The target is protein adenylyltransferase, and the binder is an antibody Fv with heavy and light variable domains.

Target sequence: MNAEEIKKKAVPILKRYGVARAGVFGSMARGDAGAGSDVDILVELPKGASLLDLAGLKIELEGGLGNEVDVLTYNSLYPLLKERILSEEVAIL

Starting binder sequence: VH: EVQLQQSGAELVRPGALVKLSCKASGFTITKYLLHWVKQRPEQGLELIGWIVAAVGGAIYDPKFQDKASITADTSSNTAYLQLSSLTSEDTAVYYCARMDPLSNDYWGQGTTLTVSS VL: DIKMTQSPSSMSASLGESVTITCKASRDIDKYVSWYQQKPWKSPKTLIYYADNLEDGVPSRFSGSGSGQDYSLTISSLESDDTATYYCLQSHKRPYTFGSGTKLELK

Co-folded model of the target and the binder:
Amino acid sequence: MNAEEIKKKAVPILKRYGVARAGVFGSMARGDAGAGSDVDILVELPKGASLLDLAGLKIELEGGLGNEVDVLTYNSLYPLLKERILSEEVAIL
Amino acid sequence: EVQLQQSGAELVRPGALVKLSCKASGFTITKYLLHWVKQRPEQGLELIGWIVAAVGGAIYDPKFQDKASITADTSSNTAYLQLSSLTSEDTAVYYCARMDPLSNDYWGQGTTLTVSS
Amino acid sequence: DIKMTQSPSSMSASLGESVTITCKASRDIDKYVSWYQQKPWKSPKTLIYYADNLEDGVPSRFSGSGSGQDYSLTISSLESDDTATYYCLQSHKRPYTFGSGTKLELK
């Protein structure tokens, strides 16, 4: 599964959660994903969204993609990793 | 095979509390969102809310925020709908469902609740 | 709340005819609409999701269409088994809301 395929399947789900900005990072973004690799997605949640909304989004994305999905927000990135993650990010929304 | 098996019919008095159950088989409830739907004969279908069983939290339609409590027991793979302060307006069939806007839905058989004075 | 105005509320049609049921949303719902069939004393059955995608196991005589605020379910070549009540549901914005239903009877 590549970033374009992830975009096609994920964008309808992301929009239902009010997400306006999202990107793929990690092995799927670099193109070196193996069998069983997680899909790593950065999202910008709308104002007022809760951790429950984030958990629900993760569940729906996993169902839609048929893969384990790690969903992070841009504000939750560790400072030491933030620059690398953002540099490899492939925008999908 | 995905199945949702709901508890049996309930006859209760106004002001009471009732807890309806929905046992899942063929999938693990922590992997999906489970929904509850109310149907009254003249009112059609209404979504009550759904549960994110993986974290034990539920999201409600505001109309049901003070009426309904949705919980899950992951060890028994079962979701629950608790309805409080029952009135005749709560007389309905209640469905649990695994709904997905982008793929297959699975519905339980429904539980009839009758609130009678 | 997004209101779903479903029409007609009831209809009669003959075997082999084609019928169309409509739902109009009070604002743009970006194809986040599902269609359900419900027979008396049975749970709802999903027919269509995301406006025009057929649920697995649903006959191809069922089809969905629409965009923006206007959506429809078409049943071509009606069969006796199609006697049911049909509902739309918007899942664009919470609270998610159903249409009021269309009761379809065969003449």
């Amino acid at each position: 599964m590549n970033a374009e395929e992830i975009k096609k399947k994920a964008v309808p789900i992301l929009k239902r959660y009010g997400v306006a900005r999202a990107g793929v990072f990690g092995s799927m973004a670099r193109g070196d994903a193996g069998a069983g690799s997680d899909v790593d997605i950065l999202v910008e949640l709308p104002k007022g969204a809760s951790l429950l909304d984030l958990a629900g989004l993760k569940i729906e994305l996993e169902g839609g993609l048929g893969n384990e999905v790690d969903v992070l927000t841009y504000n939750s990135l560790y400072p030491l990793l933030k620059e690398r993650i953002l540099s490899e990010e492939v925008a999908i929304l | 095979e995905v199945q949702l098996q709901q508890s049996g019919a309930e006859l209760v008095r106004p002001g009471a509390l009732v807890k309806l159950s929905c046992k899942a088989s063929g999938f693990t409830i922590t992997k999906y969102l489970l929904h509850w739907v109310k149907q009254r004969p003249e009112q059609g279908l209404e979504l009550i809310g759904w549960i994110v069983a993986a974290v034990g939290g539920a999201i409600y339609d505001p109309k049901f925020q003070d009426k309904a409590s949705i919980t899950a027991d992951t060890s028994s793979n079962t979701a629950y709908l608790q309805l409080s302060s029952l009135t005749s307006e709560d007389t309905a069939v209640y469905y649990c469902a695994r709904m997905d806007p982008l793929s297959n839905d699975y519905w339980g058989q429904g539980t009839t609740l009758t609130v009678s004075s | 709340d997004i209101k779903m105005t479903q029409s007609p509320s009831s209809m009669s049609a003959s075997l082999g005819e084609s019928v169309t049921i409509t739902c109009k949303a009070s604002r743009d719902i970006d194809k986040y609409v599902s269609w359900y069939q419900q027979k008396p004393w049975k749970s709802p059955k999903t027919l269509i999701y995301y406006a025009d995608n057929l649920e697995d196991g649903v006959p191809s005589r069922f089809s969905g269409s629409g965009s923006g605020q206007d959506y429809s379910l078409t049943i071509s070549s009606l069969e006796s088994d199609d006697t049911a009540t049909y509902y739309c549901l918007q899942s664009h914005k919470r609270p998610y809301t159903f249409g009021s239903g269309t009761k379809l009877e065969l003449k």

Every structure here is computed, and each change in binding is a structure prediction model's judgement of the variant's interface, not a measurement. Binder residues carry the prefix H: or L: for their chain and are numbered sequentially along it; residues without a prefix belong to the target.

### H:G57E

The first round makes the mutation H:G57E in CDR-H2, and the result is a large predicted loss, so the starting design remains the incumbent. H:G57 has only a slight contact with the target's L52. With glutamate in its place, the model no longer settles on a dependable placement of the antibody, so no new contact can be read. A likely reason is that a bulky, negatively charged side chain suits the surroundings of a nonpolar leucine poorly, where glycine asks for almost no room.

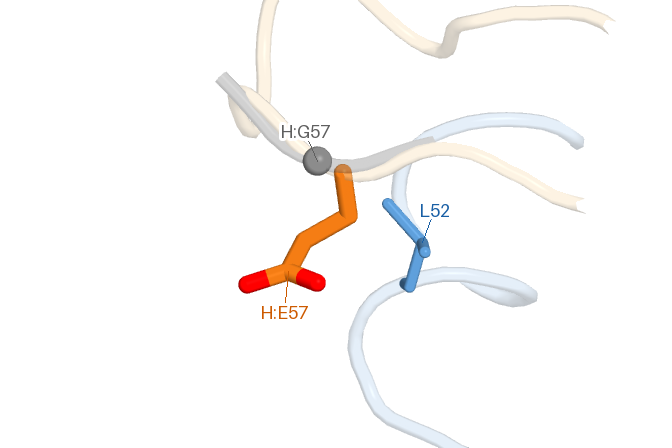
Close-up of H:G57E, with the old side chain in gray, the new one in orange and the target's L52 in blue, the variant being laid onto the earlier design's pose. Dashes in these pictures mark polar contacts in a single prediction; the text counts only contacts that most of the models share.

### H:Y32W

H:Y32W, in CDR-H1, leaves predicted affinity about where it was, and the incumbent is kept. The tyrosine touches the target's I59 only lightly. The tryptophan rests against G63 instead, so the contact moves without a clear benefit. Both side chains are large and aromatic, which may be why the model sees little to choose between them.

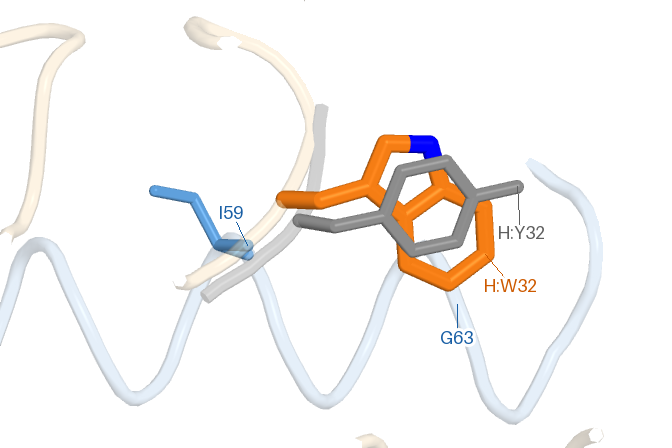
Close-up of H:Y32W, with the target's I59 and G63 drawn.

### H:D100M

In CDR-H3, the mutation H:D100M brings a predicted gain, and the variant becomes the new incumbent. H:D100 sits close to the target's E60, so two negative charges face each other. Methionine removes one of them and lies against both I59 and E60. Its neighbour H:P101 also gains contacts, with I13 and E60. The improvement probably comes from relieving the charge repulsion and adding a nonpolar surface beside I59, though the contacts alone cannot say how much each contributes.

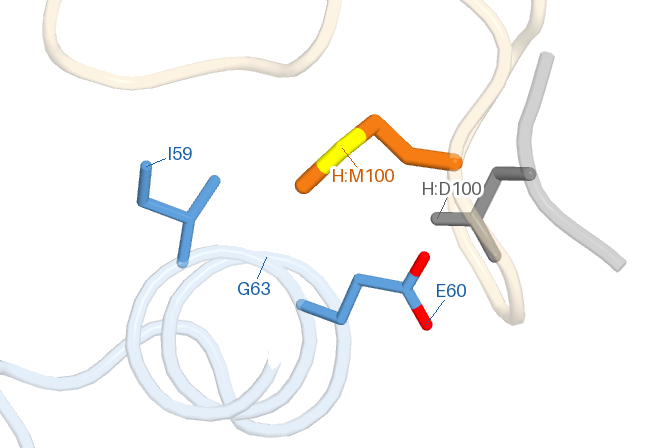
Close-up of H:D100M, with the target's I59, E60 and G63 drawn.

### H:K31Y

Predicted affinity is far lower with H:K31Y in CDR-H1, and the H:D100M design stays the incumbent. The lysine makes light contact with the target's I59 and E68. Once it is replaced by tyrosine, the predicted complex loses its definition and gives no reliable contacts. The plainest inference is electrostatic: lysine is positively charged and has an acidic residue, E68, within reach, whereas tyrosine brings an aromatic ring but no charge to answer it.

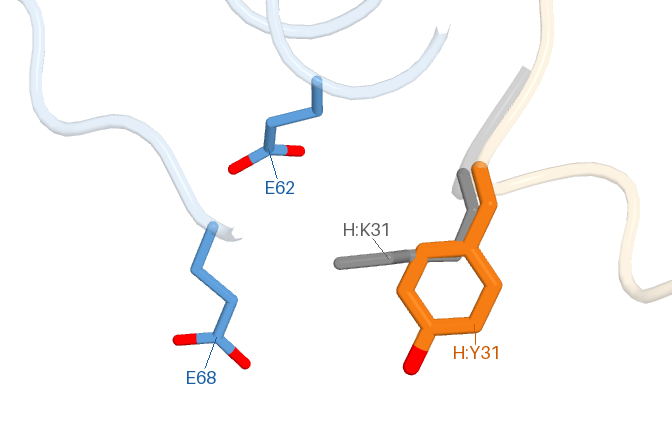
Close-up of H:K31Y, with the target's E62 and E68 drawn.

### H:V52Q

The mutation H:V52Q, in CDR-H2, carries a large predicted loss and is not taken forward. In the incumbent, H:V52 nestles against the target's L52, A55 and G56, a small and mostly nonpolar patch. The glutamine variant has no well-defined pose from which to read its contacts. Glutamine is longer than valine and polar, so it probably gives up the nonpolar match that valine provides here.

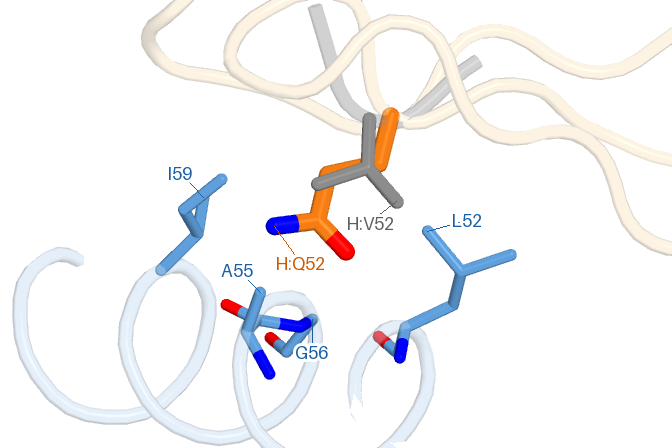
Close-up of H:V52Q, with the target's L52, A55, G56 and I59 drawn.

### L:R94K

This round turns to CDR-L3, where L:R94K produces no real change in predicted affinity; the incumbent is retained. The arginine forms a salt bridge with the target's D53, and the lysine forms one too. Since both side chains are long and positively charged, the similar outcome suggests that a positive charge able to reach D53 matters more here than the exact group carrying it.

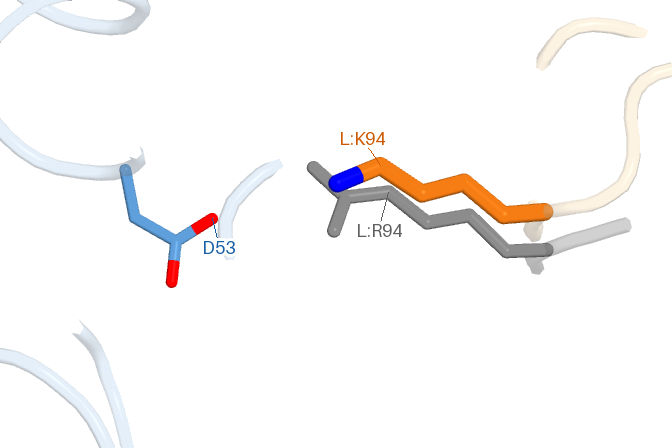
Close-up of L:R94K, with the target's D53 drawn.

### H:A58G

H:A58G, back in CDR-H2, gives a predicted loss, plain but not among the largest, and the incumbent stands. Alanine makes only a faint contact with the target's L52, and glycine makes the same one. The listed contacts therefore do not explain the drop. The mutation removes a single small methyl group, and whatever that costs is not visible at this position's contacts with the target.

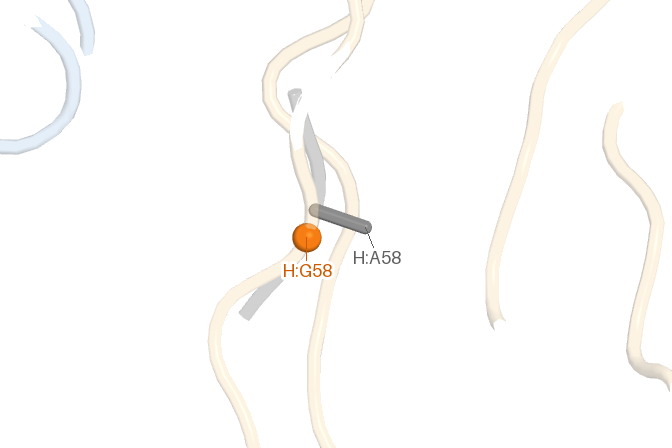
Close-up of H:A58G, where no target residue lies near enough to be drawn.

### H:S103P

With H:S103P in CDR-H3, the predicted loss is large, and the mutation is dropped. H:S103 has no lasting contact with the target in the incumbent, so no lost interaction accounts for the result. The proline variant yields no trustworthy arrangement at the interface. Proline restricts the backbone more than serine does, and a plausible inference is that this disturbs the loop that also holds H:M100, H:P101 and H:L102.

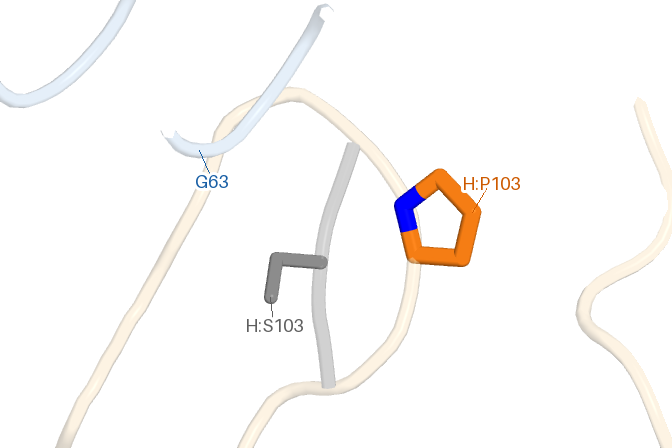
Close-up of H:S103P, with the target's G63 drawn.

### H:P101K

H:P101K, in the same loop, is predicted to bind far more weakly than the incumbent, which is kept. The proline lies against the target's I13 and E60. The lysine could in principle meet E60 with an opposite charge, yet the model finds no firm position for the variant. One reading is that a long, charged side chain is poorly suited to a site that also includes nonpolar I13, and that the attraction to E60 does not make up for it.

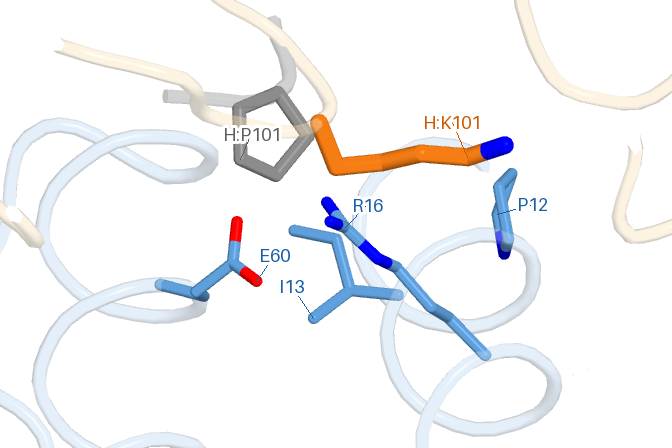
Close-up of H:P101K, with the target's P12, I13, R16 and E60 drawn.

### H:L33I

A large predicted loss follows H:L33I in CDR-H1, and the incumbent is unchanged. The leucine packs against the target's I59 and E60. Isoleucine keeps the contact with E60 but exchanges I59 for G56. The two side chains have the same size and are equally nonpolar in character, so the difference probably lies in shape: isoleucine branches closer to the backbone and here no longer meets I59.

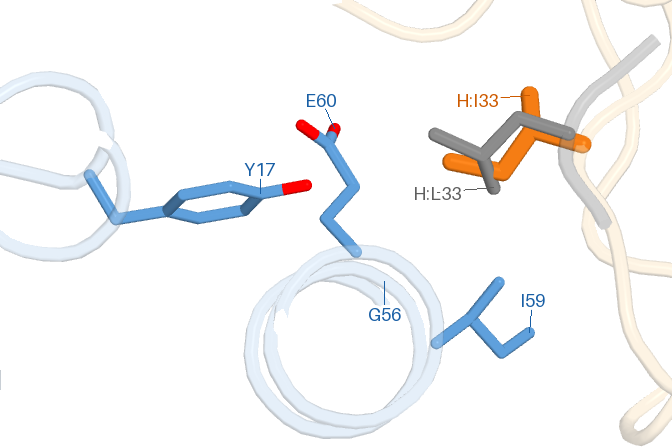
Close-up of H:L33I, with the target's Y17, G56, I59 and E60 drawn.

### H:V55A

Predicted affinity is higher with H:V55A in CDR-H2, and this variant replaces the incumbent. The contact list would not lead one to expect it. Valine packs against the target's A55, while alanine makes only light contact with A55 and L52. Elsewhere, H:V52 loses its contact with G56, and H:P101 loses its contact with I13. The gain is thus not explained by added contacts; a smaller side chain may simply sit more easily against this part of the helix.

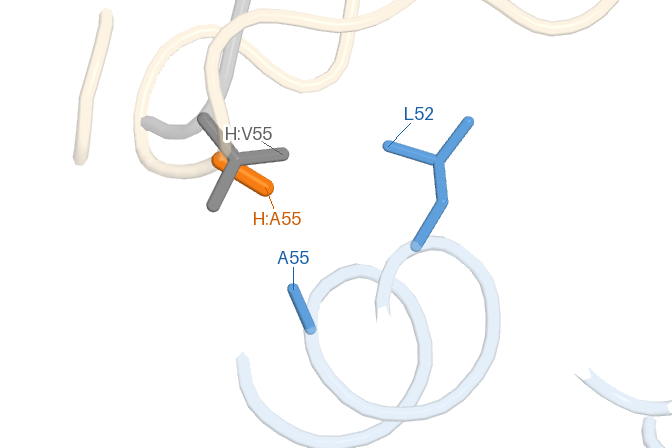
Close-up of H:V55A, with the target's L52 and A55 drawn.

### L:R94M

L:R94M returns to the CDR-L3 arginine and brings a large predicted loss, leaving the H:V55A design as the incumbent. The salt bridge to the target's D53 disappears, and methionine finds no stable contact in exchange. L:Y50 does pick up packing against P12, but this evidently does not compensate. Methionine is long and flexible but uncharged, so the likely cause is that D53 loses its positively charged partner.

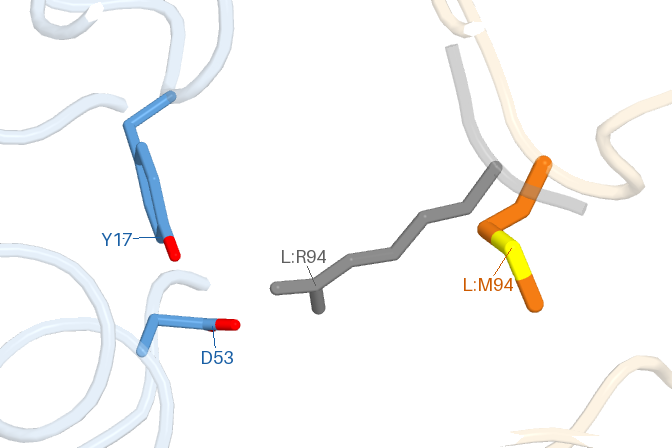
Close-up of L:R94M, with the target's Y17 and D53 drawn.

### L:Y50K

In CDR-L2, L:Y50K leads to a predicted loss of moderate weight, and the incumbent is held. L:Y50 brushes the target's P12, and the lysine has no persistent contact at all. Two heavy-chain contacts return, H:V52 with G56 and H:P101 with I13, yet the variant still ranks lower. Giving up an aromatic ring beside a proline for a charged, flexible chain is a reasonable explanation.

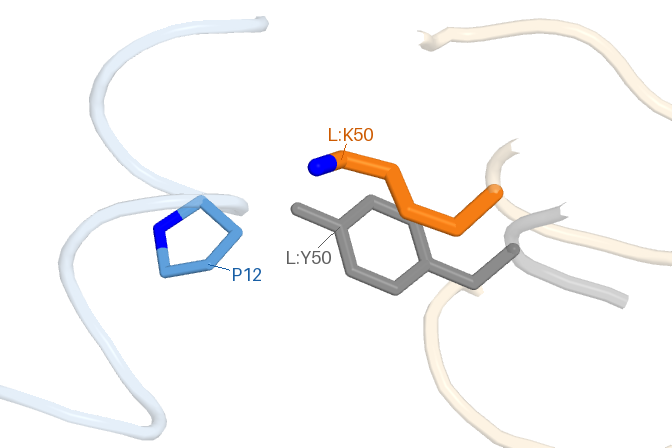
Close-up of L:Y50K, with the target's P12 drawn.

### L:D30V

L:D30V, in CDR-L1, is predicted to be neutral, and the incumbent is not replaced. The aspartate has a slight contact with the target's K15, a residue of opposite charge. Valine has no steady contact and cannot offer that attraction. As its removal costs nothing noticeable, the pairing is probably too loose to contribute much.

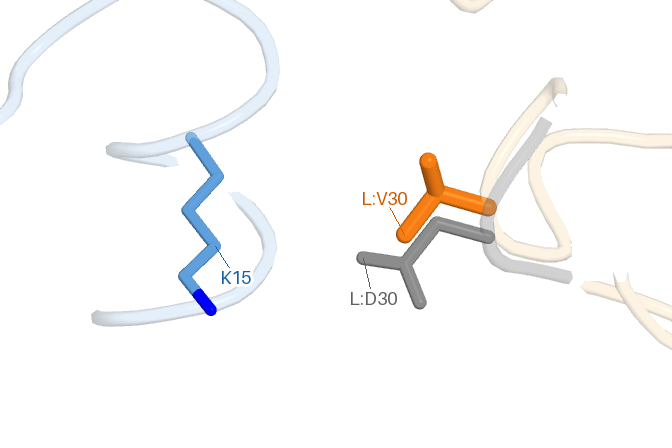
Close-up of L:D30V, with the target's K15 drawn.

### H:I59L

The mutation H:I59L, in CDR-H2, results in a large predicted loss, and the incumbent carries on. Isoleucine packs against the target's L52, and so does leucine; L:Y96 even gains packing against R16. The contacts do not account for the drop. Size and nonpolar character are preserved, so a difference in side-chain shape is the most that can be suggested.

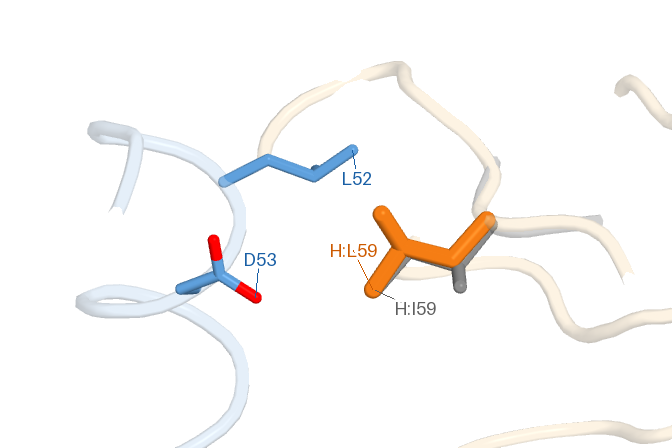
Close-up of H:I59L, with the target's L52 and D53 drawn.

### H:A55W

H:A55W revisits the alanine now present in CDR-H2, and predicted affinity falls sharply; the alanine is kept. It lightly touches the target's L52 and A55. With tryptophan, the model cannot place the antibody consistently. The most direct inference is size: a very large side chain is introduced where a small one lies close to the target's helix.

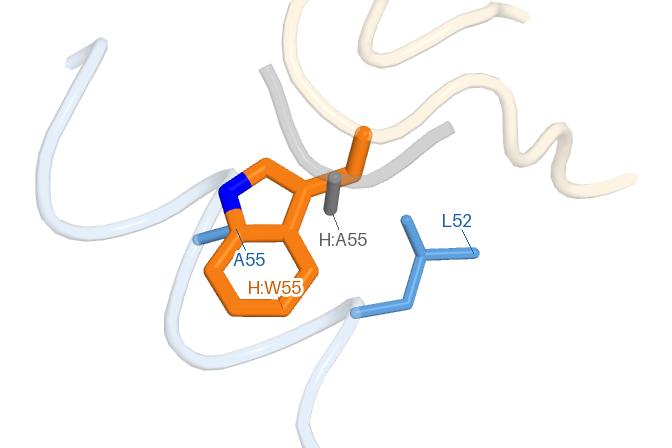
Close-up of H:A55W, with the target's L52 and A55 drawn.

### H:P101L

H:P101L, in CDR-H3, gives a large predicted gain and becomes the incumbent. The proline packs against the target's R16 and E60. Leucine packs against P12, I13 and R16, and its backbone hydrogen-bonds to E60. Around it, H:L102 reaches K9, the side chain of H:S103 hydrogen-bonds to the backbone of G63, and L:Y50 packs against P12. There is a cost: the L:S91 backbone and L:Y96 each lose a hydrogen bond to R16. The gain probably owes much to leucine's larger nonpolar surface against P12 and I13, but the accompanying changes cannot be separated from it.

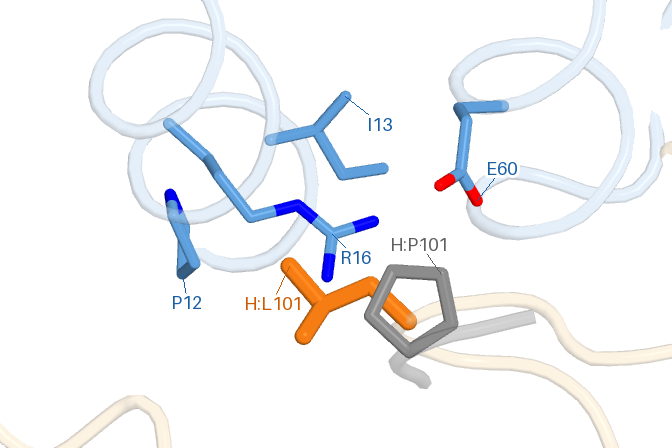
Close-up of H:P101L, with the target's P12, I13, R16 and E60 drawn.

### The best design and what the target favors

The last incumbent is the best design overall. It combines H:D100M, H:V55A and H:P101L, and its predicted affinity is far higher than that of the starting antibody.

Final binder sequence: VH: EVQLQQSGAELVRPGALVKLSCKASGFTITKYLLHWVKQRPEQGLELIGWIVAAAGGAIYDPKFQDKASITADTSSNTAYLQLSSLTSEDTAVYYCARMMLLSNDYWGQGTTLTVSS VL: DIKMTQSPSSMSASLGESVTITCKASRDIDKYVSWYQQKPWKSPKTLIYYADNLEDGVPSRFSGSGSGQDYSLTISSLESDDTATYYCLQSHKRPYTFGSGTKLELK

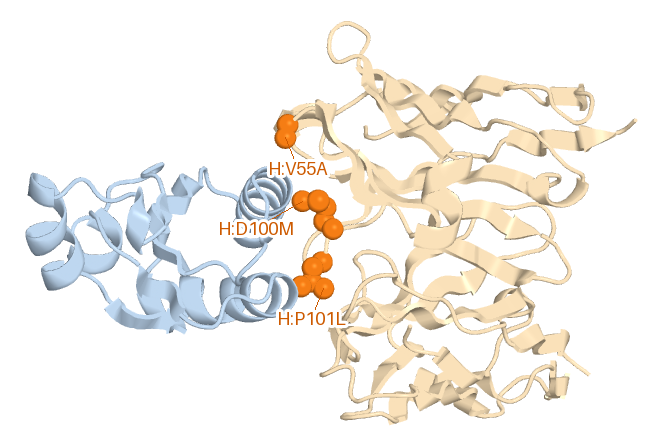
The whole final complex, with the target in pale blue, the binder in pale orange and the side chains that differ from the start shown as orange spheres.

The predictions favor a binder that covers the target's nonpolar helix surfaces and answers its acidic residues with positive charge. CDR-H3 carries much of the interface. Position H:101 favors leucine, which lies against P12, I13 and R16, over proline, and lysine fares badly there. At H:100, methionine beside I59 and E60 is preferred to aspartate, so a negative charge near E60 is best avoided. H:S103 is worth keeping: proline is strongly disfavored, and in the final model the serine hydrogen-bonds to the backbone of G63.

The CDR-H2 surface facing L52 and A55 calls for nonpolar side chains of modest size. H:V52 should not become glutamine, and H:55 favors alanine over valine and, by a wide margin, over tryptophan. Nearby, glutamate at H:57 and glycine at H:58 both lower the prediction. Shape seems to matter as well, since H:L33 and H:I59 do not tolerate the exchange of leucine and isoleucine in either direction, though for H:I59 the contacts leave the reason open.

Positive charge is favored at two places. L:94 needs arginine or lysine to pair with D53, and methionine fails there. H:K31, which forms salt bridges with E62 and E68 in the final model, should not give way to tyrosine. On the light chain, L:Y50 is better left aromatic beside P12 than changed to lysine. H:32 accepts tyrosine or tryptophan, and L:30 accepts aspartate or valine, so these two positions appear freer to vary.